Designing a nanobody against the response regulator TmoT

The target was the response regulator protein TmoT from Pseudovibrio, in a sequence that may represent just one of its domains. The site spanned a helix, the following loop and a strand.

Target sequence: MIYIVEDDVSVRDAIARMFESLDLSCAAFADGESFLADASPRLEDTVFVDLHLPGLAGSDLIEKVAALDEAPQIVAISGQPLWKITRELPKMNATPIVRKPLKEQDLLTYV

Starting nanobody (VHH, 113 residues): QVQLQESGGGLVQAGGSLRLSCAASGNSISDYDIGWYRQAPGKEREFVAAIDIDGTTHYADSVKGRFTISRDNAKNTVYLQMNSLKPEDTAVYYCASILEGYWGQGTQVTVSS

Folding the sequences together gives this model.
């Protein structure tokens, strides 16, 4: 199962359509709170998390998901320039980052 | 996967210079945005300098004009030239692939007054 947490409806829809065209199951969430309430990610799953979310920050969501007993693979998404990402790396606990604009190949690396 | 190994740390007097090396194995260093980070005792790990795949460099304000990051693709190595060292530069220095989150094991730099 692939999960996407992204507040931009256009980005969320584009990613979901891309995975569906490859016969991959995808569930999309607009914020971290709805993901934590409704998703049940498993060890075999992949969770893409936008670092820029309304409400619960993407980095806080990643920390909570990583604390699960059987945590899924977590991949961060960022639209920030590299110099700003460099300052976030120590807080990311070795979480890989894919930069916007998102490319199909970059996402498929982690599926 | 790329593996990163730091070297070149040591003890130096204030005002001195050191050059750190970040050697890559497994993959070409030129495929990665590489950063240098440091962690002093009791402090959080902080950004020092980065070089992206296009060769553009970035520096923390505290090291601008004193430190220079460079890349030698033939040696598969990124360097951090550290000049005009201060006791405040004392830390374990790490190199990392910024987007992938692969870290080296660190090299100690100690600057005595």
């Amino acid at each position: 199962m692939i999960y996407i947490v992204e507040d931009d409806v256009s980005v969320r829809d584009a990613i979901a359509r891309m995975f569906e065209s490859l016969d991959l199951s995808c569930a999309a969430f607009a914020d971290g709170e709805s993901f934590l309430a409704d998703a049940s990610p498993r060890l075999e799953d992949t969770v893409f998390v936008d670092l820029h979310l309304p409400g619960l920050a993407g980095s806080d969501l990643i920390e909570k998901v990583a604390a699960l007993d059987e945590a899924p693979q977590i991949v961060a998404i960022s639209g920030q320039p590299l110099w700003k990402i460099t300052r976030e790396l120590p807080k990311m606990n070795a979480t890989p980052i894919v930069r916007k604009p998102l490319k199909e190949q970059d996402l498929l690396t982690y599926v | 996967q790329v593996q990163l190994q730091e070297s070149g740390g040591g003890l130096v007097q204030a005002g001195g210079s050191l050059r750190l090396s970040c050697a890559a194995s497994g993959n070409s260093i030129s495929d990665y945005d590489i950063g240098w980070y440091r962690q002093a005792p009791g402090k959080e790990r902080e950004f020092v300098a980065a070089i992206d795949i296009d060769g553009t460099t970035h520096y923390a304000d505290s090291v601008k004009g004193r430190f220079t990051i460079s890349r030698d693709n033939a040696k598969n190595t990124v360097y951090l030239q550290m000049n005009s060292l201060k006791p405040e530069d004392t830390a374990v220095y790490y190199c990392a692939s910024i987007l992938e989150g692969y870290w080296g094991q660190g090299t100690q730099v100690t600057v005595s007054s």

Residues are numbered sequentially along each chain, not by an antibody scheme. All structures were computed, and every verdict on binding is a prediction from a scored model of the interface, not a measurement.

In the starting model, the binder's Asp33, His58 and Ile98 lay against the target helix at Leu82, Trp83 and Thr86. Framework residues Tyr37, Phe47 and Trp103 covered Thr86, Leu89 and Pro90 between them. In CDR3, Leu99 rested on the target's Ile85, Ile97 and Arg99 and shared a backbone hydrogen bond with Ile97. This nanobody was the first working design, meaning the best so far, from which each mutant was made and against which it was judged.

The first mutant, G101T in CDR3, scored about level with the working design and was not kept. Glycine had only grazed the target's Leu89 and Ala94. Threonine packed against Leu89, Ile97 and the loop between them, hydrogen bonding to the backbone of Ala94 and Thr95, yet these extra contacts brought no clear benefit.

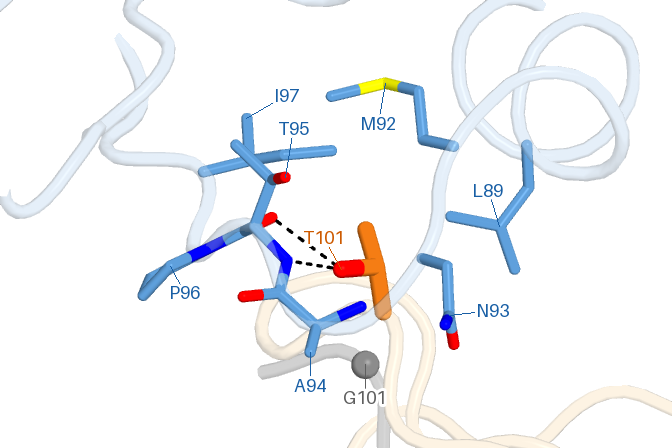
G101T beside target residues Leu89 and Met92 to Ile97, with the old side chain gray, the new one orange and the target blue. Dashes in these pictures mark polar contacts in a single prediction; only those that persist from model to model count as bonds in the text.

The pair L99I and G101H was inferior by the score. No reliable pose emerged, so there were no new contacts to read. Isoleucine branches closer to the backbone than leucine and might have disturbed the pairing with the target's Ile97, but the two effects could not be separated.

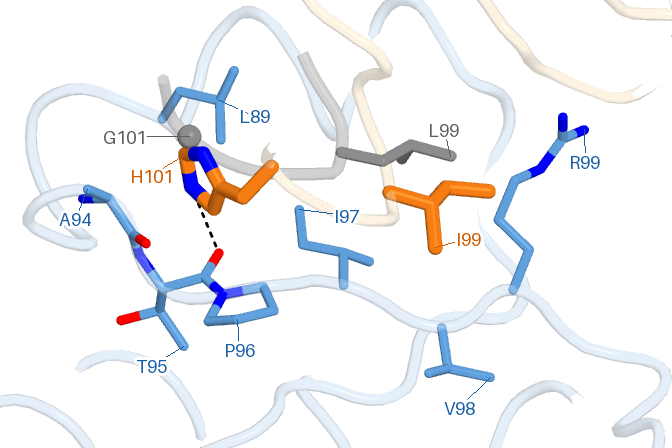
L99I and G101H with the target's Leu89 and Ala94 to Arg99.

I98Y, also in CDR3, was predicted to destabilize the complex. Isoleucine had sat against the target's Leu82 and Thr86, whereas the tyrosine mutant could not be placed with confidence. A long aromatic side chain may have been too bulky so near the helix.

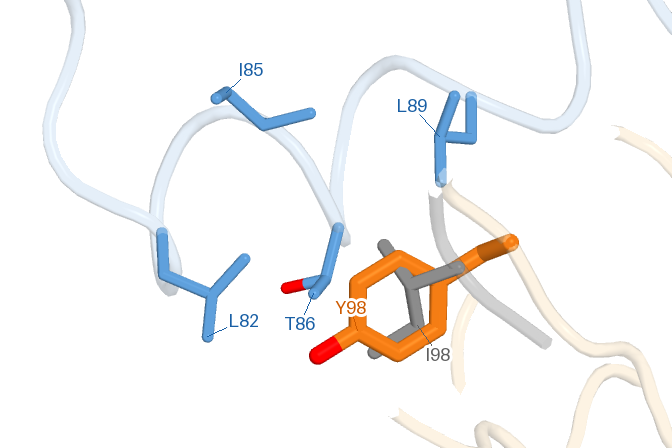
I98Y with the target's Leu82, Ile85, Thr86 and Leu89.

With G101F the modelled interface deteriorated. The glycine's light touch on the target's Leu89 and Ala94 gave way to an uncertain pose. Phenylalanine adds bulk but, unlike threonine, offers no polar group to the loop's backbone, which may have mattered.

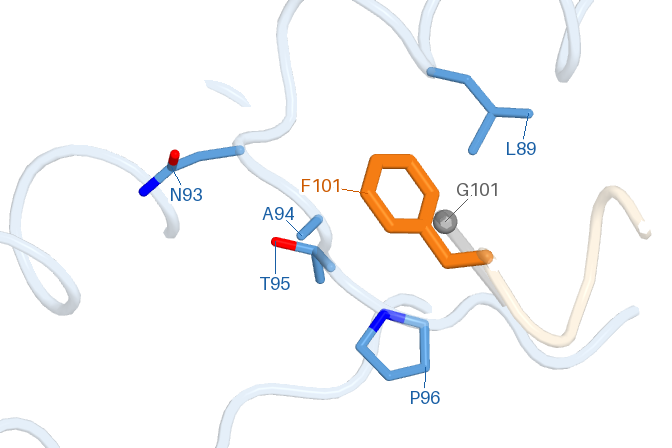
G101F with the target's Leu89 and Asn93 to Pro96.

Combining I98L with L99W gave a mutant inferior by the score, with no dependable pose. Both positions stayed hydrophobic, but the side chains facing the target's helix and strand changed shape together, so neither could be singled out.

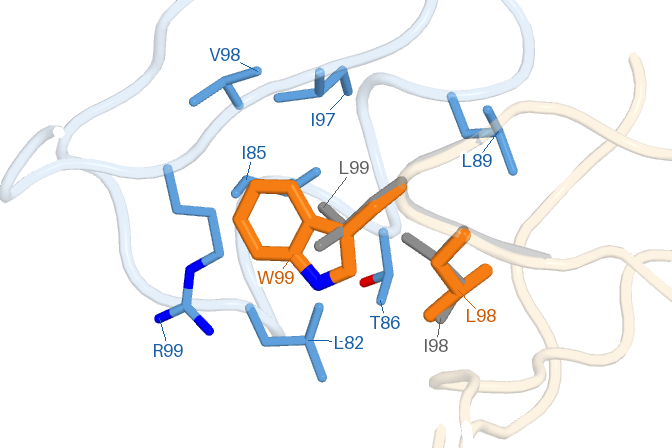
I98L and L99W, laid onto the earlier design's pose, with the target's Leu82, Ile85, Thr86, Leu89 and Ile97 to Arg99.

E100R was predicted to destabilize the complex. This CDR3 glutamate had merely brushed the target's Ala94 and Pro96, and reversing its charge left the binding mode unresolved. Such slight contacts did not explain the loss.

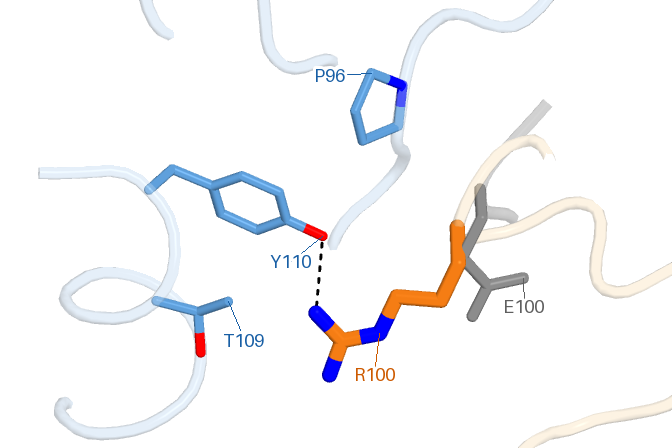
E100R with the target's Pro96, Thr109 and Tyr110.

The mutant carrying D52E in CDR2 and G101S was far superior by the score and became the working design. The longer Glu52 packed on the target's Leu82, which aspartate had hardly reached, and Ser101 settled against Ala94. The binder's Phe47 gained contact with the target's Arg87, the backbone of Tyr59 hydrogen bonded to that arginine, and Leu99 reached Leu82. Meanwhile His58 drew back from Trp83, and Ile98 from Leu82. The gain may have reflected this wider adjustment and belonged to the pair jointly.

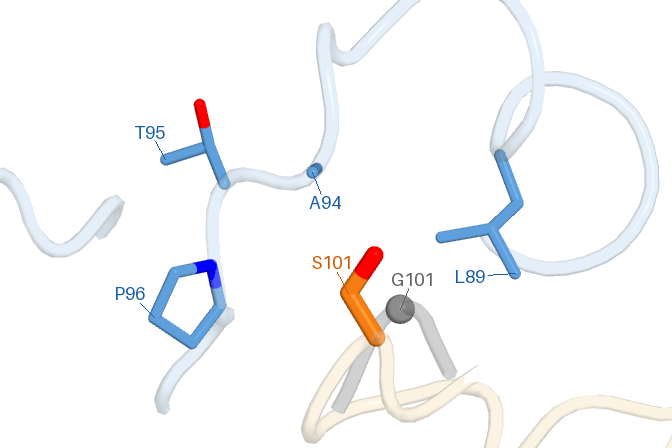
G101S with the target's Leu89, Ala94, Thr95 and Pro96.

E52D together with E100N was predicted to destabilize the complex greatly, and the pose became uncertain. Shortening residue 52 again plausibly cost its packing on the target's Leu82, although the simultaneous loss of Glu100, near the target's Pro96 and Tyr110, could also have contributed.

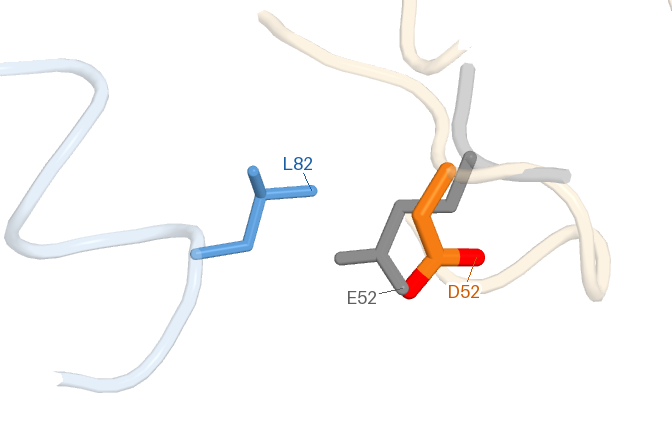
E52D with the target's Leu82.

With H58M in CDR2 and S101Y, the modelled interface improved, and both were carried forward. Histidine had scarcely met the target's Trp83, while the flexible, nonpolar methionine packed on Trp83 and Thr86. Tyr101 extended serine's contact with Ala94 to Leu89, Asn93 and Thr95 and hydrogen bonded to the Ala94 backbone. The binder's Arg45 and Trp103 also met the target's Pro90, though Asp33 left Leu82. Either substitution, or both, could have supplied the gain.

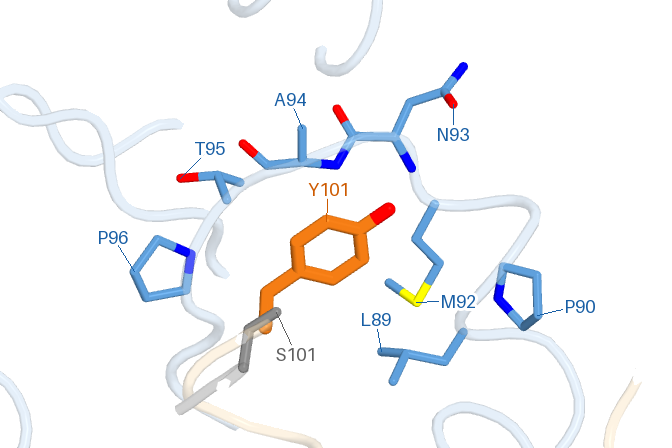
S101Y with the target's Leu89, Pro90 and Met92 to Pro96.

The mutant with Y59L in CDR2 and A96G in CDR3 was far inferior by the score and had no trustworthy pose. Tyr59 had bonded to the target's Arg87 through its backbone, and the binder's Ala96 had only skimmed Leu89. Both side chains may therefore have mattered more for supporting the nanobody's own shape.

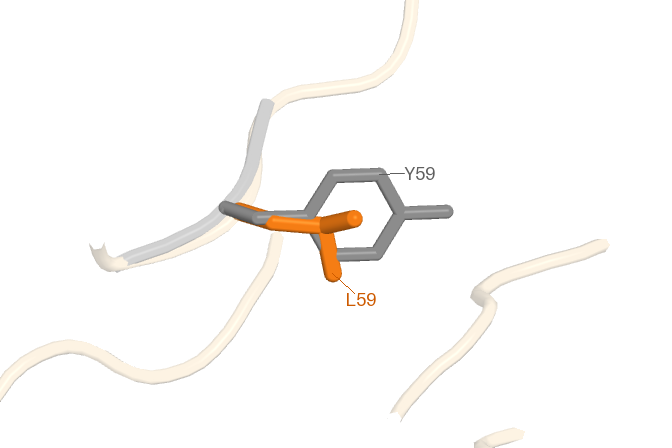
Y59L laid onto the earlier design's pose, with no target residue close enough to be drawn.

Y59P with L99W made the modelled interface deteriorate sharply. Proline, which constrains the backbone, lost the hydrogen bond to the target's Arg87, while Trp99 kept leucine's contacts. The binder's Met58 and Ile98 shifted from Thr86 to Leu82, and Phe47 parted from Arg87. The hold on the helix had changed, but either substitution might have been responsible.

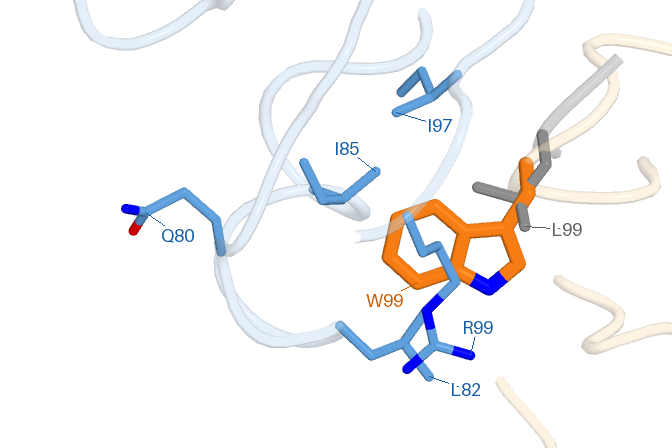
L99W with the target's Gln80, Leu82, Ile85, Ile97 and Arg99.

E52I was predicted to stabilize the complex and entered the working design. Isoleucine packed on the target's Leu82 just as glutamate had. The likely advantage was chemical, since a hydrocarbon side chain suits a leucine neighbour and avoids the cost of partly burying a charge.

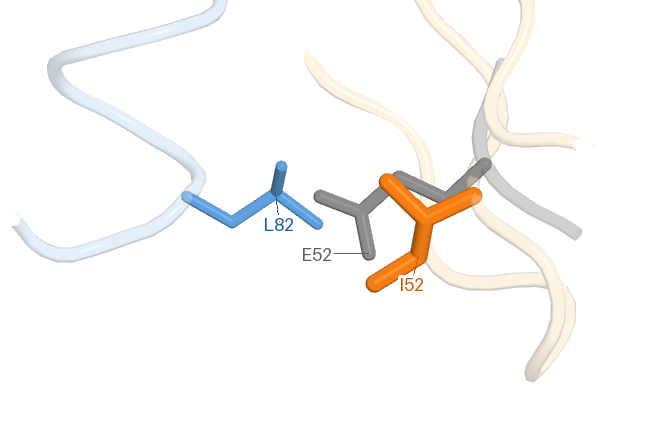
E52I with the target's Leu82.

D33W in CDR1 was far inferior by the score. Aspartate lay against the target's Leu82 in the current model, but with tryptophan no convincing pose was found. Even beside a hydrophobic residue, there may have been no room for so large a ring.

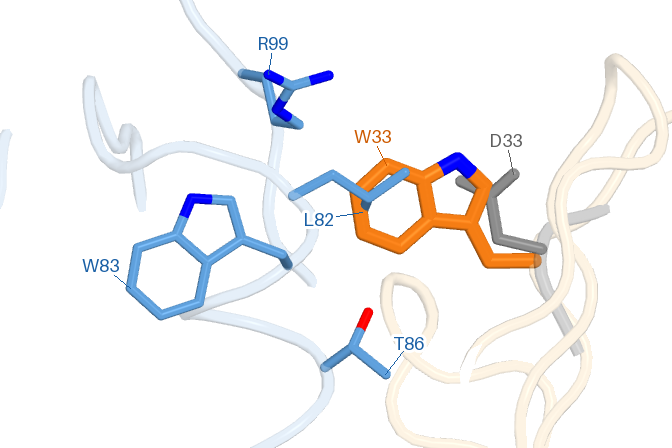
D33W, laid onto the earlier design's pose, with the target's Leu82, Trp83, Thr86 and Arg99.

Under I98D and L99F the modelled interface deteriorated badly, leaving no settled pose. Ile98 had been packing on the target's Thr86 and Leu89, where a charge would probably be unwelcome, and phenylalanine enlarged the side chain facing Ile85 and Ile97. Their shares of the loss were unknown.

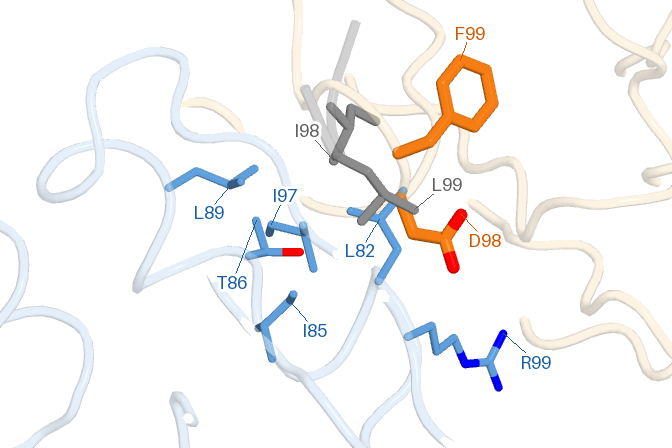
I98D and L99F with the target's Leu82, Ile85, Thr86, Leu89, Ile97 and Arg99.

L99W on its own was predicted to destabilize the complex severely. Tryptophan preserved the backbone bond to the target's Ile97 and the packing on Ile85, Ile97 and Arg99, and added Leu82. The binder's Tyr37 and Met58 also gained contacts, with Thr86 and Leu82 respectively. The contacts thus did not explain the result, though a strained fit was possible.

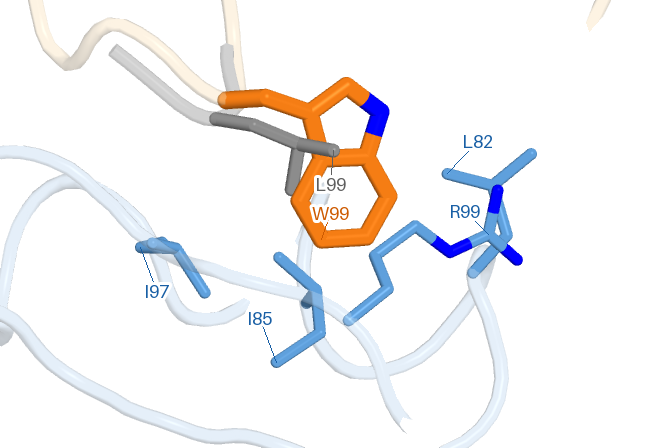
L99W with the target's Leu82, Ile85, Ile97 and Arg99.

E100N alone was inferior by the score. Asparagine hydrogen bonded to the target's Tyr110, which glutamate had only approached, and the binder's Tyr101 gained a bond to the Met92 backbone. Since arginine had also fared poorly here, the negative charge may have been useful in a way the contacts did not reveal.

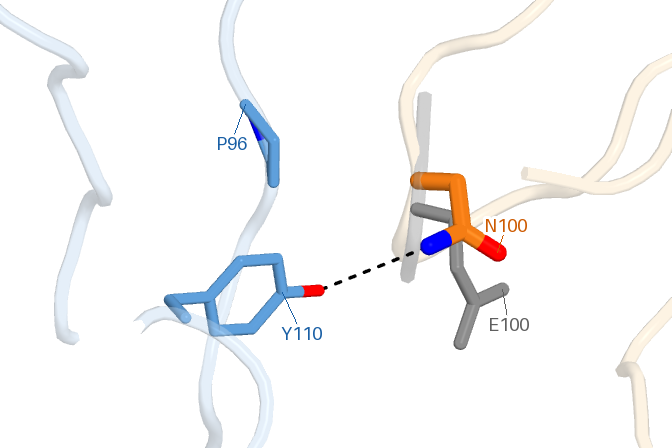
E100N with the target's Pro96 and Tyr110.

With Y101H the modelled interface improved, and the mutant became the working design. Tyrosine had been packing on the target's Leu89 and Asn93 to Thr95. Histidine kept Leu89, Ala94 and Thr95, added Met92 and hydrogen bonded to the Asn93 backbone. A compact polar ring apparently suited this loop, which suggested that the earlier loss with L99I and G101H arose from the isoleucine or the different background.

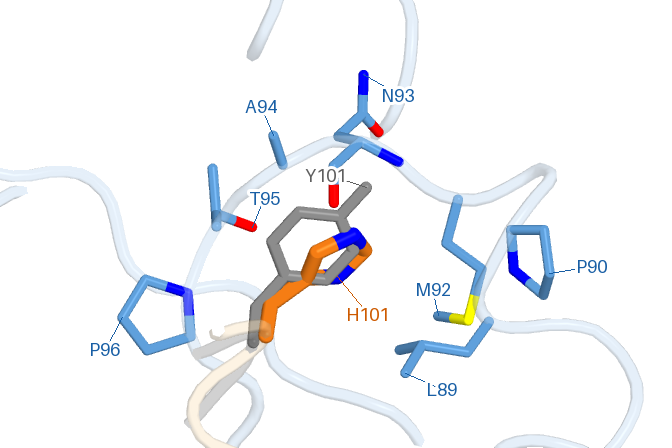
Y101H with the target's Leu89, Pro90 and Met92 to Pro96.

L99V was far inferior by the score. Leucine had paired with the backbone of the target's Ile97 and packed on Ile97 and Arg99, while valine yielded no reliable pose. With both smaller and larger replacements faring poorly, the position seemed to require leucine's particular shape.

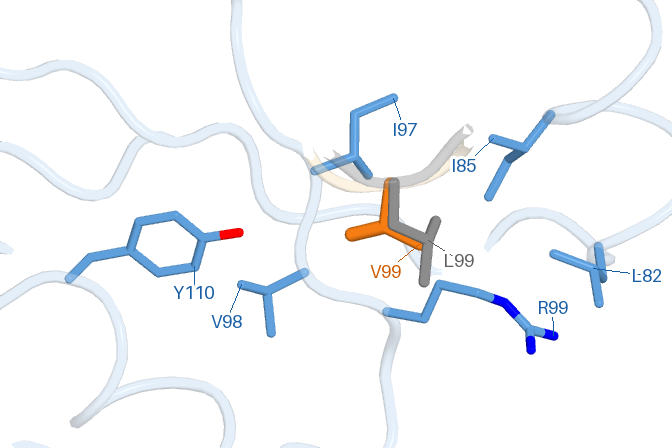
L99V with the target's Leu82, Ile85, Ile97 to Arg99 and Tyr110.

D33T combined with A96D was predicted to destabilize the complex markedly, and the pose was again uncertain. The binder's Asp33 and Ala96 had made only glancing contact with the target's Leu82 and Leu89, respectively. A new charge near Leu89 was a plausible cause, but the threonine could not be excluded.

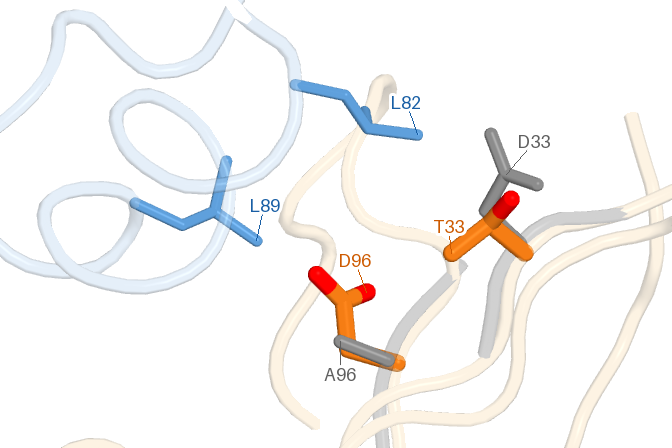
D33T and A96D, laid onto the earlier design's pose, with the target's Leu82 and Leu89.

The best design overall differed from the start by D52I, H58M and G101H. It was far superior to the starting nanobody by the score, and its interface was predicted with confidence.

Final sequence: QVQLQESGGGLVQAGGSLRLSCAASGNSISDYDIGWYRQAPGKEREFVAAIIIDGTTMYADSVKGRFTISRDNAKNTVYLQMNSLKPEDTAVYYCASILEHYWGQGTQVTVSS

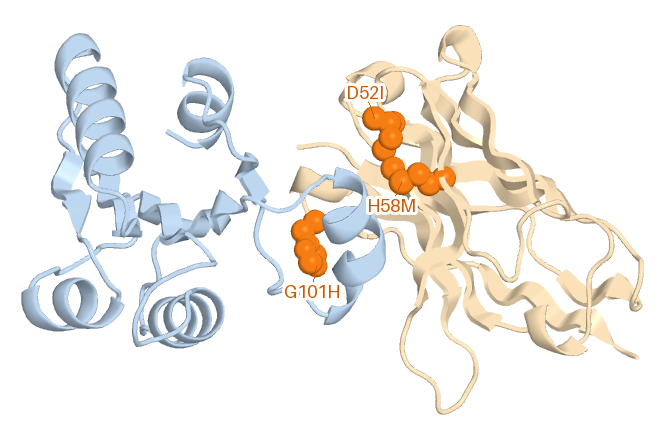
The whole final complex, with the target pale blue, the binder pale orange and the side chains that differ from the start as orange spheres.

For this target, the predictions favored moderately sized nonpolar side chains along the helix: the binder's Ile52 on Leu82, Met58 on Trp83 and Thr86, and Ile98 on Thr86 and Leu89. The framework's Tyr37, Arg45, Phe47 and Trp103, never varied, covered the stretch from Thr86 to Pro90, supported by hydrogen bonds from Tyr37 to the Thr86 backbone and from the Tyr59 backbone to Arg87. At the target's strand, the models preferred leucine at binder position 99, paired with Ile97 and resting on Arg99. At the loop, they preferred histidine at position 101, combining packing with a hydrogen bond to the target's backbone.

The predictions argued against bulky aromatics at binder positions 33, 98 and 99, shortening Leu99, a purely nonpolar ring at 101, and replacing Glu100. Tyr59 and Ala96 also seemed best left alone, although they were changed only in pairs. Extra contacts by themselves did not ensure better predicted binding, and the shape and chemistry of each side chain appeared to count for more.